Student: The target is an SCP2 domain-containing protein from Alphaproteobacteria, with this sequence: MADLASLVEAIRDRAEALSELGYKVRFDLSDTGEAILLDATGGSVEVGEGTGEADAVLKLSTDTLDKLISGRIGPMMAFSTGRLKVEGSQGVALKLAGLLDKD

The starting binder is a nanobody: QVQLVETGGGLVQPGGSLRLSCTASGFTFSKYAMNWVRQAPGKGLEWLSGIDTDGSDTSYADSVKGRFTISRDNAKNTLYLQMNSLQPDDTAVYFCARDKKSLVVLPGGANLYWGQGTQVTVSS

The two are predicted to dock like this:
């Protein structure tokens, strides 16, 4: 089980890459009902459990989020299968995906 | 530079089978999830199948589930698509695509980590 705390920490480990995002993104975890709020609006990145408005909302299971953060699967596969759903700004979601792509 | 080269296409009769290969170079193949997509004449891109980095998580579009099988050999930097029970509606150019990179959807950039494609024609 990928628990909320480990997922929050995994996102926080990516904070330097995400500092250029400039938006809020919420991850709604469909299997647990929990949420993670990523706030990259203030020149730093804050990540924690919580709700609130965001520029994009990503709806996915804890397993799918874990696999995306670790790079096991990518957004094309996740979106095409319905394992990742995006509400709000598609452009913000695309920017997030681009910032997570390290090569 | 990233290169993906698809092979294995051709002309086949309805009900027939083909195995497509995609050879990757210019990046660490085993670190990327991969996908197959196709484009039929005059139509948009259709996602077909995806596979995670080690091959343990596979997914298929409903239109090909049960007929197509995605696999990969990381030691050979090669992605495969086994296509069985082919029908005329499967006629298309087939592309392999690297995931984890949203270049196909990013504004203004080099847009595709896709190969040139391989033509599959299913005709009696």
């Amino acid at each position: 089980m990928a628990d909320l705390a480990s997922l929050v920490e995994a996102i926080r480990d990516r904070a330097e890459a995400l500092s250029e995002l400039g938006y809020k993104v919420r991850f709604d975890l469909s299997d647990t009902g929990e949420a993670i709020l990523l706030d990259a609006t203030g020149g730093s990145v804050e990540v924690g459990e919580g709700t609130g408005e965001a520029d994009a909302v990503l709806k996915l299971s804890t397993d799918t989020l874990d696999k995306l953060i670790s790079g096991r699967i990518g957004p094309m596969m996740a979106f095409s299968t319905g394992r990742l759903k995006v509400e709000g700004s598609q452009g913000v979601a695309l920017k997030l995906a681009g910032l997570l792509d390290k090569d | 530079q990233v290169q993906l080269v698809e092979t294995g296409g051709g002309l086949v009769q309805p009900g027939g089978s083909l195995r497509l290969s995609c050879t990757a170079s210019g990046f660490t193949f085993s670190k990327y999830a991969m996908n197959w997509v196709r484009q039929a004449p005059g139509k948009g891109l259709e996602w077909l199948s995806g596979i995670d980095t080690d091959g343990s998580d596979t997914s298929y579009a409903d239109s090909v589930k049960g007929r197509f099988t995605i696999s990969r050999d990381n030691a050979k930097n090669t992605l495969y698509l086994q296509m069985n029970s082919l029908q005329p509606d499967d006629t298309a150019v087939y592309f392999c695509a690297r995931d984890k990179k949203s270049l196909v959807v990013l504004p203004g950039g080099a847009n595709l980590y896709w190969g040139q494609g391989t033509q599959v024609t299913v005709s009696s």

Where is the site?

Tutor: It centres on the target's helical M76 and M77 and the loop before them, with K67, R72 and R83 supplying positive charge. Every structure and binding outcome here is a computed prediction, with no assay behind it. Numbering runs sequentially along each chain, without an antibody scheme.

Student: Trial 1 makes N35W and I51F. Binder N35 rests against target M76, and I51 grazes M77. Tighter or looser binding?

Tutor: Far looser, by prediction, with no reliable placement on the target. Two bulky rings may overcrowd this region, so the starting design remains the parent sequence.

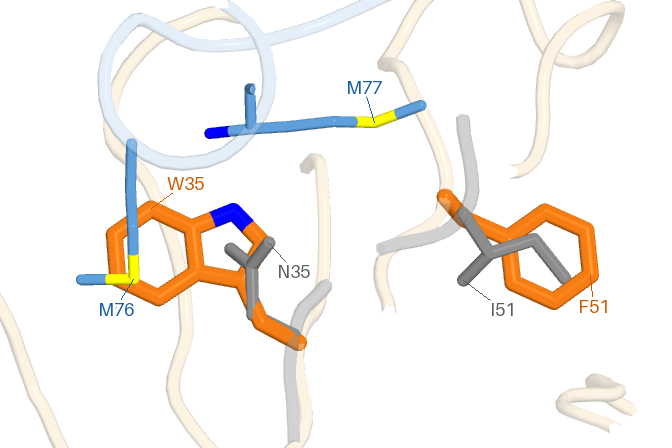
N35W and I51F by target M76 and M77, with old side chains gray, new ones orange and target residues blue. Here and below, any dashes link polar atoms that lie close in one sampled model; a bond that most other predictions lack is treated as absent in the text.

Student: Binder G50 skims target M77, while D57 forms salt bridges with K67 and R83. What would you anticipate from G50N with D57L?

Tutor: A steep predicted decline, and no convincing complex. Leucine cannot pair with those charges, and asparagine may need room that glycine does not.

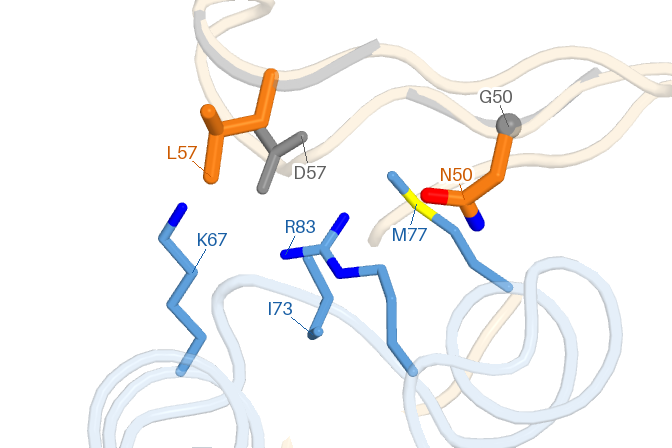
D57L and G50N near target K67, M77 and R83.

Student: Binder I51 grazes target M77, and K101 lies against target D101. Could I51F with K101Y give a tighter hold?

Tutor: No, the modelled hold is much looser and the docking uncertain. Losing a positive charge near an aspartate may hurt, but so may the phenylalanine.

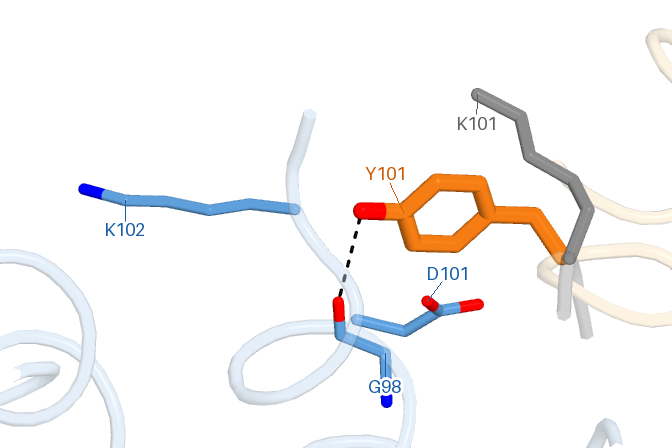
K101Y beside target G98, D101 and K102.

Student: Trial 4 combines Y32H, D52L, A97Y and D99M. Binder Y32 hydrogen-bonds to target D103, D52 pairs with R72, binder A97 touches M76, and D99 bonds to the backbone of M76 and M77. Does the variant bind less or more avidly?

Tutor: Much less avidly, the prediction says, with no dependable pose. Replacing two aspartates with greasy side chains plausibly strips away polar anchors.

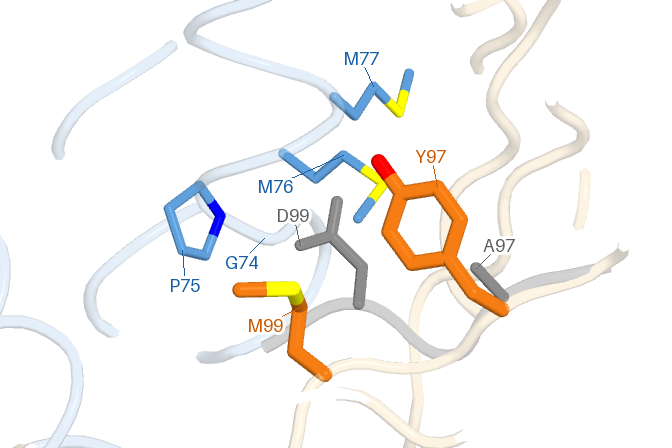
D99M and A97Y by target G74, P75, M76 and M77.

Student: Would I51V, D52S, D99G and L106F destabilise the complex? They replace the same binder aspartates, plus two residues brushing target M77 and L94.

Tutor: Yes, it is predicted to be greatly destabilised, and no clear arrangement emerges. Small replacements fare like the greasy ones, suggesting that the carboxylates matter.

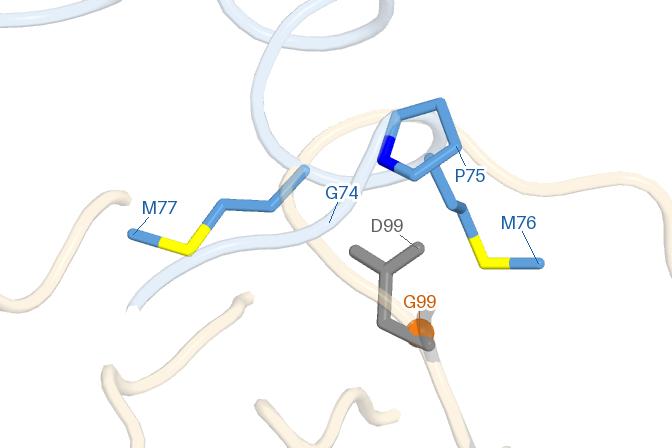
D99G by target G74, P75, M76 and M77.

Student: Binder V104 has no stable contact with the target. Tighter or looser after V104F?

Tutor: Neither, really, in the model. The binder shifts, but phenylalanine finds no lasting partner either, and the parent sequence stays.

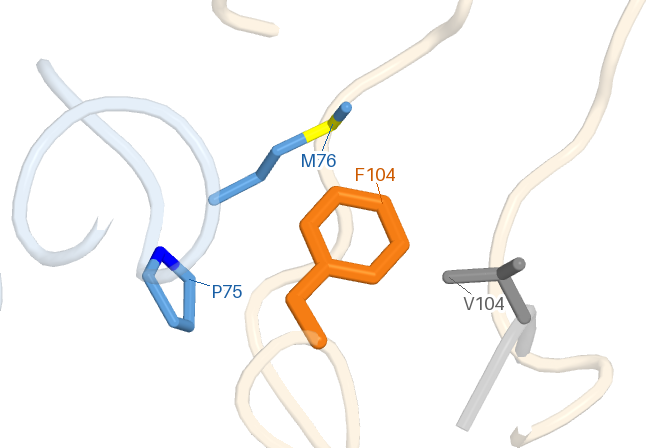
V104F with target P75 and M76.

Student: What would you anticipate from Y32H alone, given that the binder's tyrosine touches and hydrogen-bonds to target D103?

Tutor: A predicted improvement, so it enters the parent sequence. Histidine makes no steady contact. Binder W47 and S59 now meet target M77, and K101 bonds to target K102's backbone, while binder D99 loses some grip on the methionines. The contacts don't clearly explain the gain.

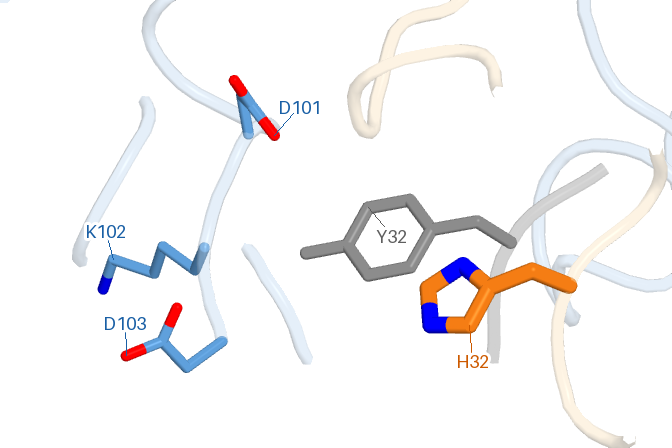
Y32H near target D101, K102 and D103.

Student: Trial 8 makes D57T, K101Y, S102N and L106V. In that order, the old residues engage target K67 and R83, the backbone of D101 to D103, A97, and L94. Could this tighten the hold?

Tutor: No, a far looser hold is expected, without a trustworthy pose. Giving up the salt bridges is a likely contributor, though no substitution is isolated.

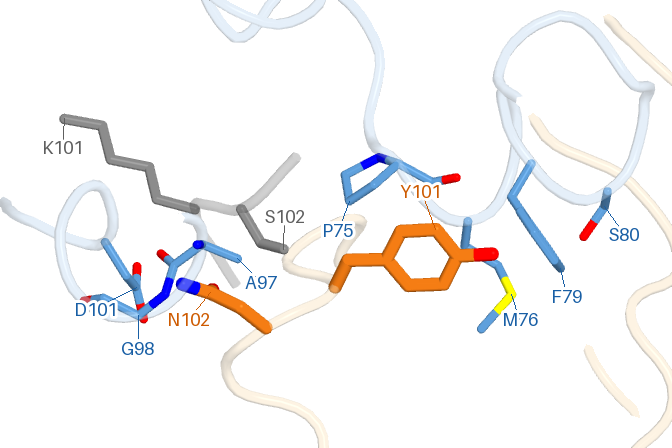
K101Y and S102N near target P75, M76, A97 and D101.

Student: With D57A and S59A, the binder changes that salt-bridging aspartate and the serine against target M77. Less or more avid than the parent sequence?

Tutor: Far less avid, as computed. Binder A59 still touches M77, but A57 holds nothing, and K101 stops leaning on target K102. That points toward the missing negative charge.

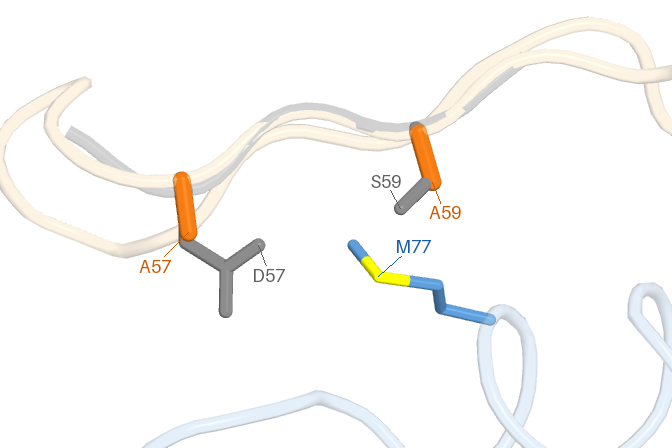
D57A and S59A with target M77.

Student: Trial 10 makes T58I, S59D, K101G and L103D. Binder T58 grazes target M77 and S59 rests on it. Binder K101 bonds along the target's tail, and L103 contacts target F27, L58, L68 and L100. Would you expect destabilisation?

Tutor: No, the complex is predicted to be stabilised, and all four carry forward. In a shifted pose, binder D59 touches target T81 and forms a salt bridge with R83, while I58 still only grazes M77. Binder G101 keeps the backbone bond to target D101, and the binder's new D103 has no steady partner. Binder D99 regains its methionine contacts, and K100 bonds to target D101's backbone, though some nonpolar contacts go. Another acid facing the basic patch may help, but the credit cannot be divided.

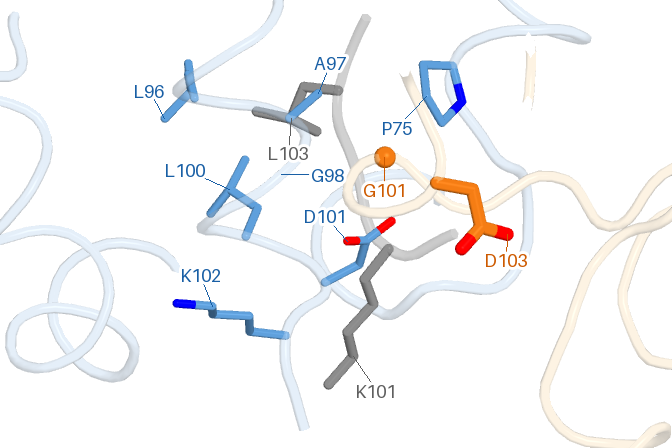
K101G and L103D near target P75, A97, L100 and D101.

Student: Binder S56 now lacks a steady contact, and G101 has only its backbone bond to target D101. Tighter or looser after S56G and G101Q?

Tutor: Looser, by prediction. Binder G56 brushes target R72, while Q101 bonds to target L68's backbone and presses against target P75, A97 and D101. Burying a polar amide may cost more than those contacts return, or glycine may make the loop at 56 too mobile.

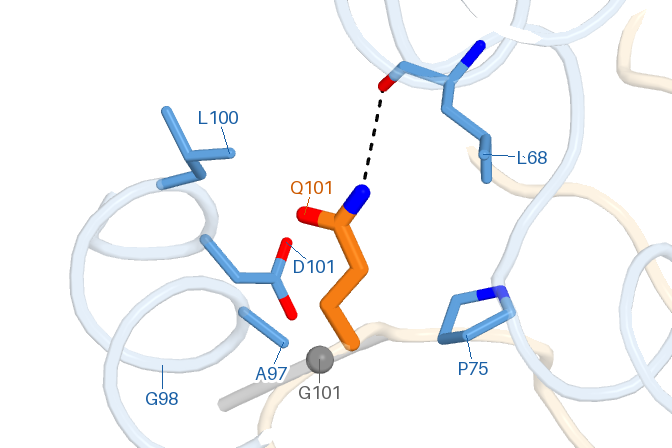
G101Q among target L68, P75, A97 and D101.

Student: And what would you anticipate from G101R alone, at that same backbone-bonded glycine?

Tutor: A large computed decline. Arginine pairs with target D101 and bonds to the backbone of target L68, I69 and L100, but approaches the target's positive R14. Binder K100 also loses its links to target D101 and D103. Repulsion and crowding probably outweigh the additions.

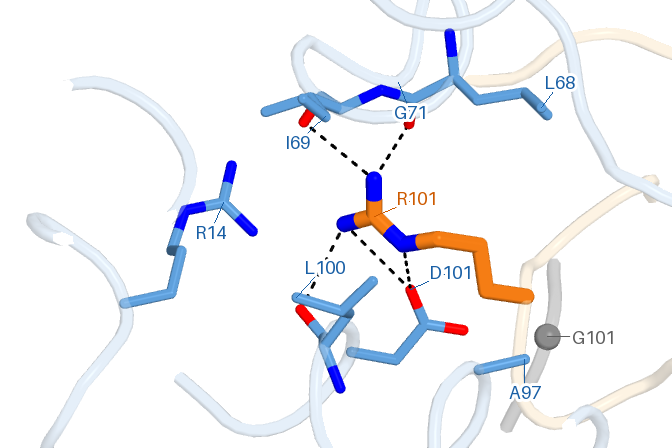
G101R among target R14, L68, I69, L100 and D101.

Student: Binder I51 skims target M77, and D99 nestles against G74 and M76, bonding to both methionines' backbone. Could I51L with D99T tighten the hold?

Tutor: No, the predicted hold is much looser, with no credible docking. Aspartate suits the exposed backbone amides at the start of a helix, and neutral threonine is probably a poor stand-in, although I51L may contribute.

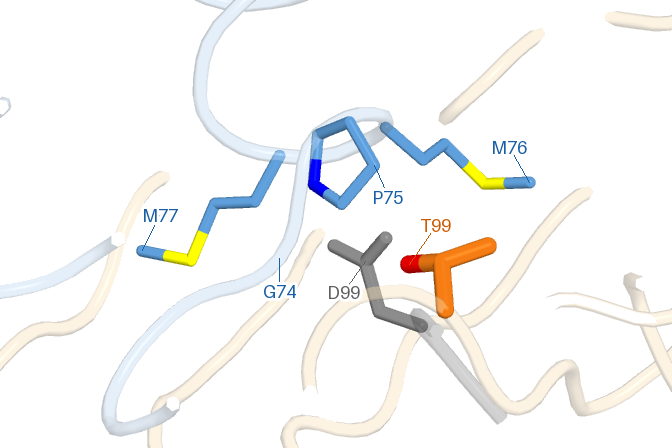
D99T by target G74, P75, M76 and M77.

Student: Trial 14 makes N35S, I51L, D57N and V104Y. The old residues respectively touch target M76, graze M77, pair with K67 and R83, and rest on L94. Less or more avid?

Tutor: Much less avid, in the model. Binder Y104 keeps the L94 contact, but S35 scarcely reaches M76, N57 forms no salt bridges, and T53 loses its backbone bond to target R72. Asparagine is shaped much like aspartate, which again suggests that charge counts at 57.

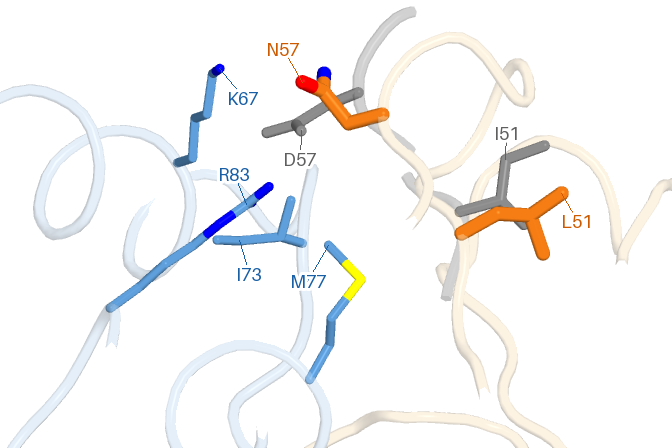
D57N and I51L near target K67, M77 and R83.

Student: Binder H32 has no steady partner, and V104 rests on target L94. Would H32Y with V104F destabilise the complex?

Tutor: No, the modelled complex is stabilised, and both join the parent sequence. Binder F104 lies against target M76, T53 adds a hydrogen bond to R72, and Y32 makes no lasting contact. Aromatic rings suit methionine, yet V104F alone is neutral in trial 6. The intervening substitutions may have brought M76 within reach, or the restored tyrosine may help indirectly.

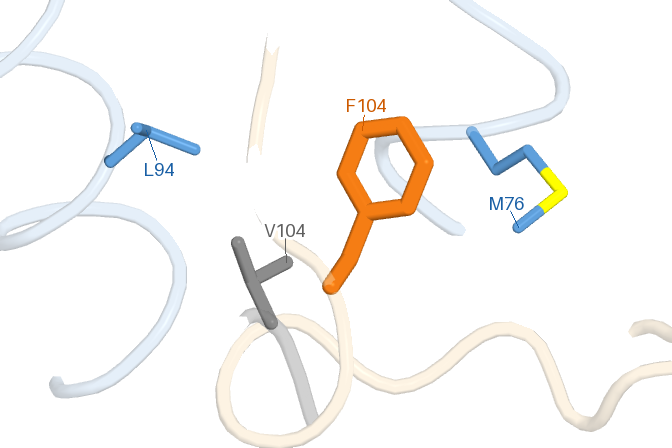
V104F with target M76 and L94.

Student: Trial 16 makes D54G, D99E, F104I and L106G. Binder D54 pairs with target R72, D99 bonds to the methionines' backbone, F104 touches M76, and L106 touches L94. Tighter or looser?

Tutor: Far looser, as predicted. Both glycines lose contact, and binder I104 meets target K95 instead. Binder E99 keeps the bond to M76, loses the one to M77 and nears the target's negative D101. Glutamate may be too long, though the other losses could matter as much.

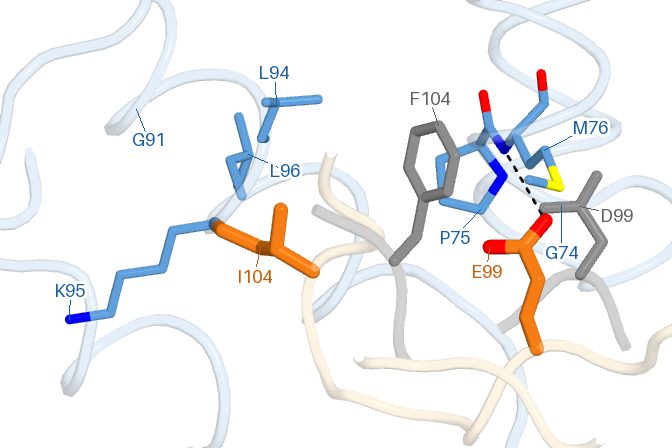
D99E and F104I near target G74, P75, M76 and K95.

Student: Binder N111 only brushes target M76. What would you anticipate from N111L?

Tutor: Essentially no predicted change, so it is not kept. Leucine settles against M76, and binder F104 and L106 add contacts with target L94 and K95. The contacts don't explain why this brings no benefit.

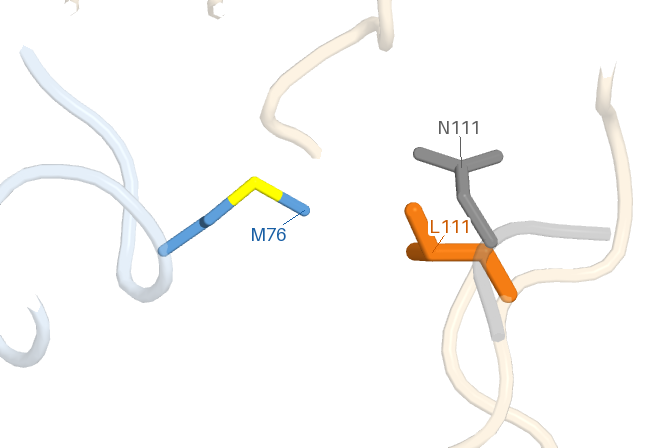
N111L beside target M76.

Student: Binder D52 and S56 engage target R72, I58 skims M77 and R83, and D59 touches T81 and pairs with R83. Could D52G, S56F, I58E and D59N give a tighter hold?

Tutor: No, the computed hold is far looser. Binder G52 and F56 hardly reach R72, and E58 finds no partner. Binder N59 touches M77 and T81, but neither it nor D57 now pairs with R83. The charged network seems to unravel, and an acid at 58 evidently cannot compensate.

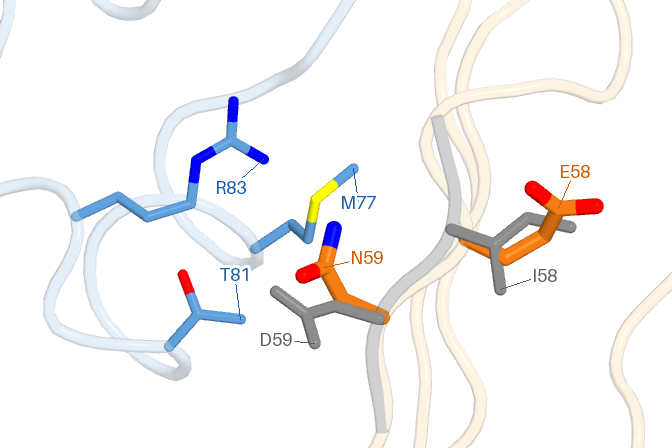
D59N and I58E near target M77, T81 and R83.

Student: Binder S56 hydrogen-bonds to target R72, D57 pairs with K67 and R83, L106 touches L94, and P107 has no stable contact. Would S56N, D57N, L106I and P107Y destabilise the complex?

Tutor: Yes, severe destabilisation is predicted, leaving no reliable pose. Neutralising 57 is again a suspect, and removing proline may also reshape the binder's CDR3 loop.

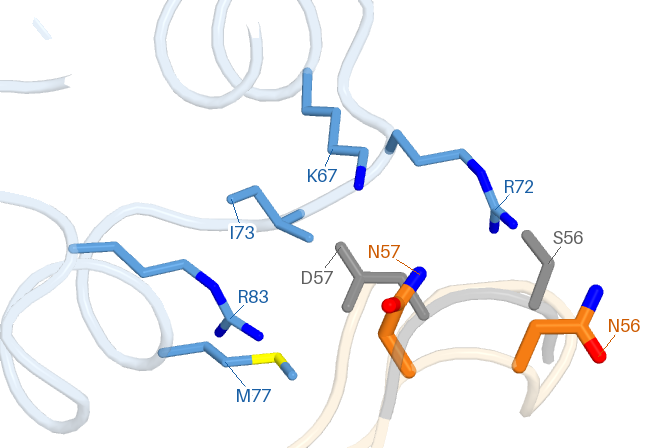
D57N and S56N near target K67, R72 and R83.

Student: Which design comes out best overall?

Tutor: The one from trial 15, predicted to bind far better than the start. It carries T58I, S59D, K101G, L103D and V104F, with tyrosine restored at 32: QVQLVETGGGLVQPGGSLRLSCTASGFTFSKYAMNWVRQAPGKGLEWLSGIDTDGSDIDYADSVKGRFTISRDNAKNTLYLQMNSLQPDDTAVYFCARDKGSDFVLPGGANLYWGQGTQVTVSS

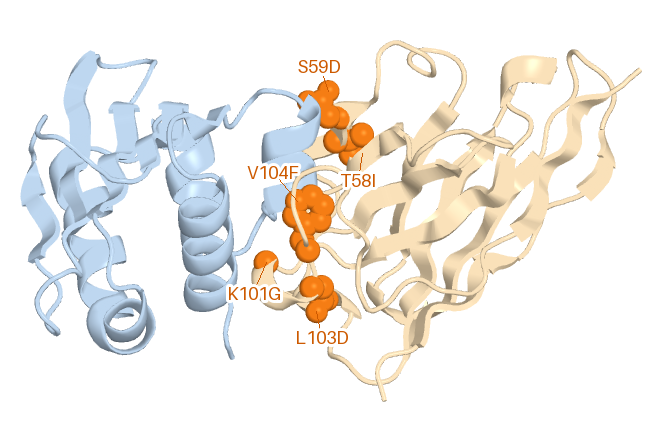
The whole final complex, with the target pale blue, the binder pale orange and side chains that differ from the start as orange spheres.

Student: So what does this target want from a binder?

Tutor: The predictions favor an acidic CDR2 loop: binder D52 and D54 facing target R72, D57 spanning K67 and R83, and D59 also pairing with R83. Binder T53 and S56 add hydrogen bonds to R72. They also favor a short acid, binder D99, against the backbone of target M76 and M77.

Binder N35, W47, A97 and the aromatic F104 surround target M76, while binder L106 covers target L94. Glycine suits binder position 101, where the loop meets target D101 through backbone hydrogen bonds.

They argue against long side chains at binder 101 in this setting, especially arginine, and against replacing the aspartates at 52, 57 or 99, although those replacements always come with other substitutions. Extra contacts alone do not ensure better predicted binding, so charge and fit deserve attention first.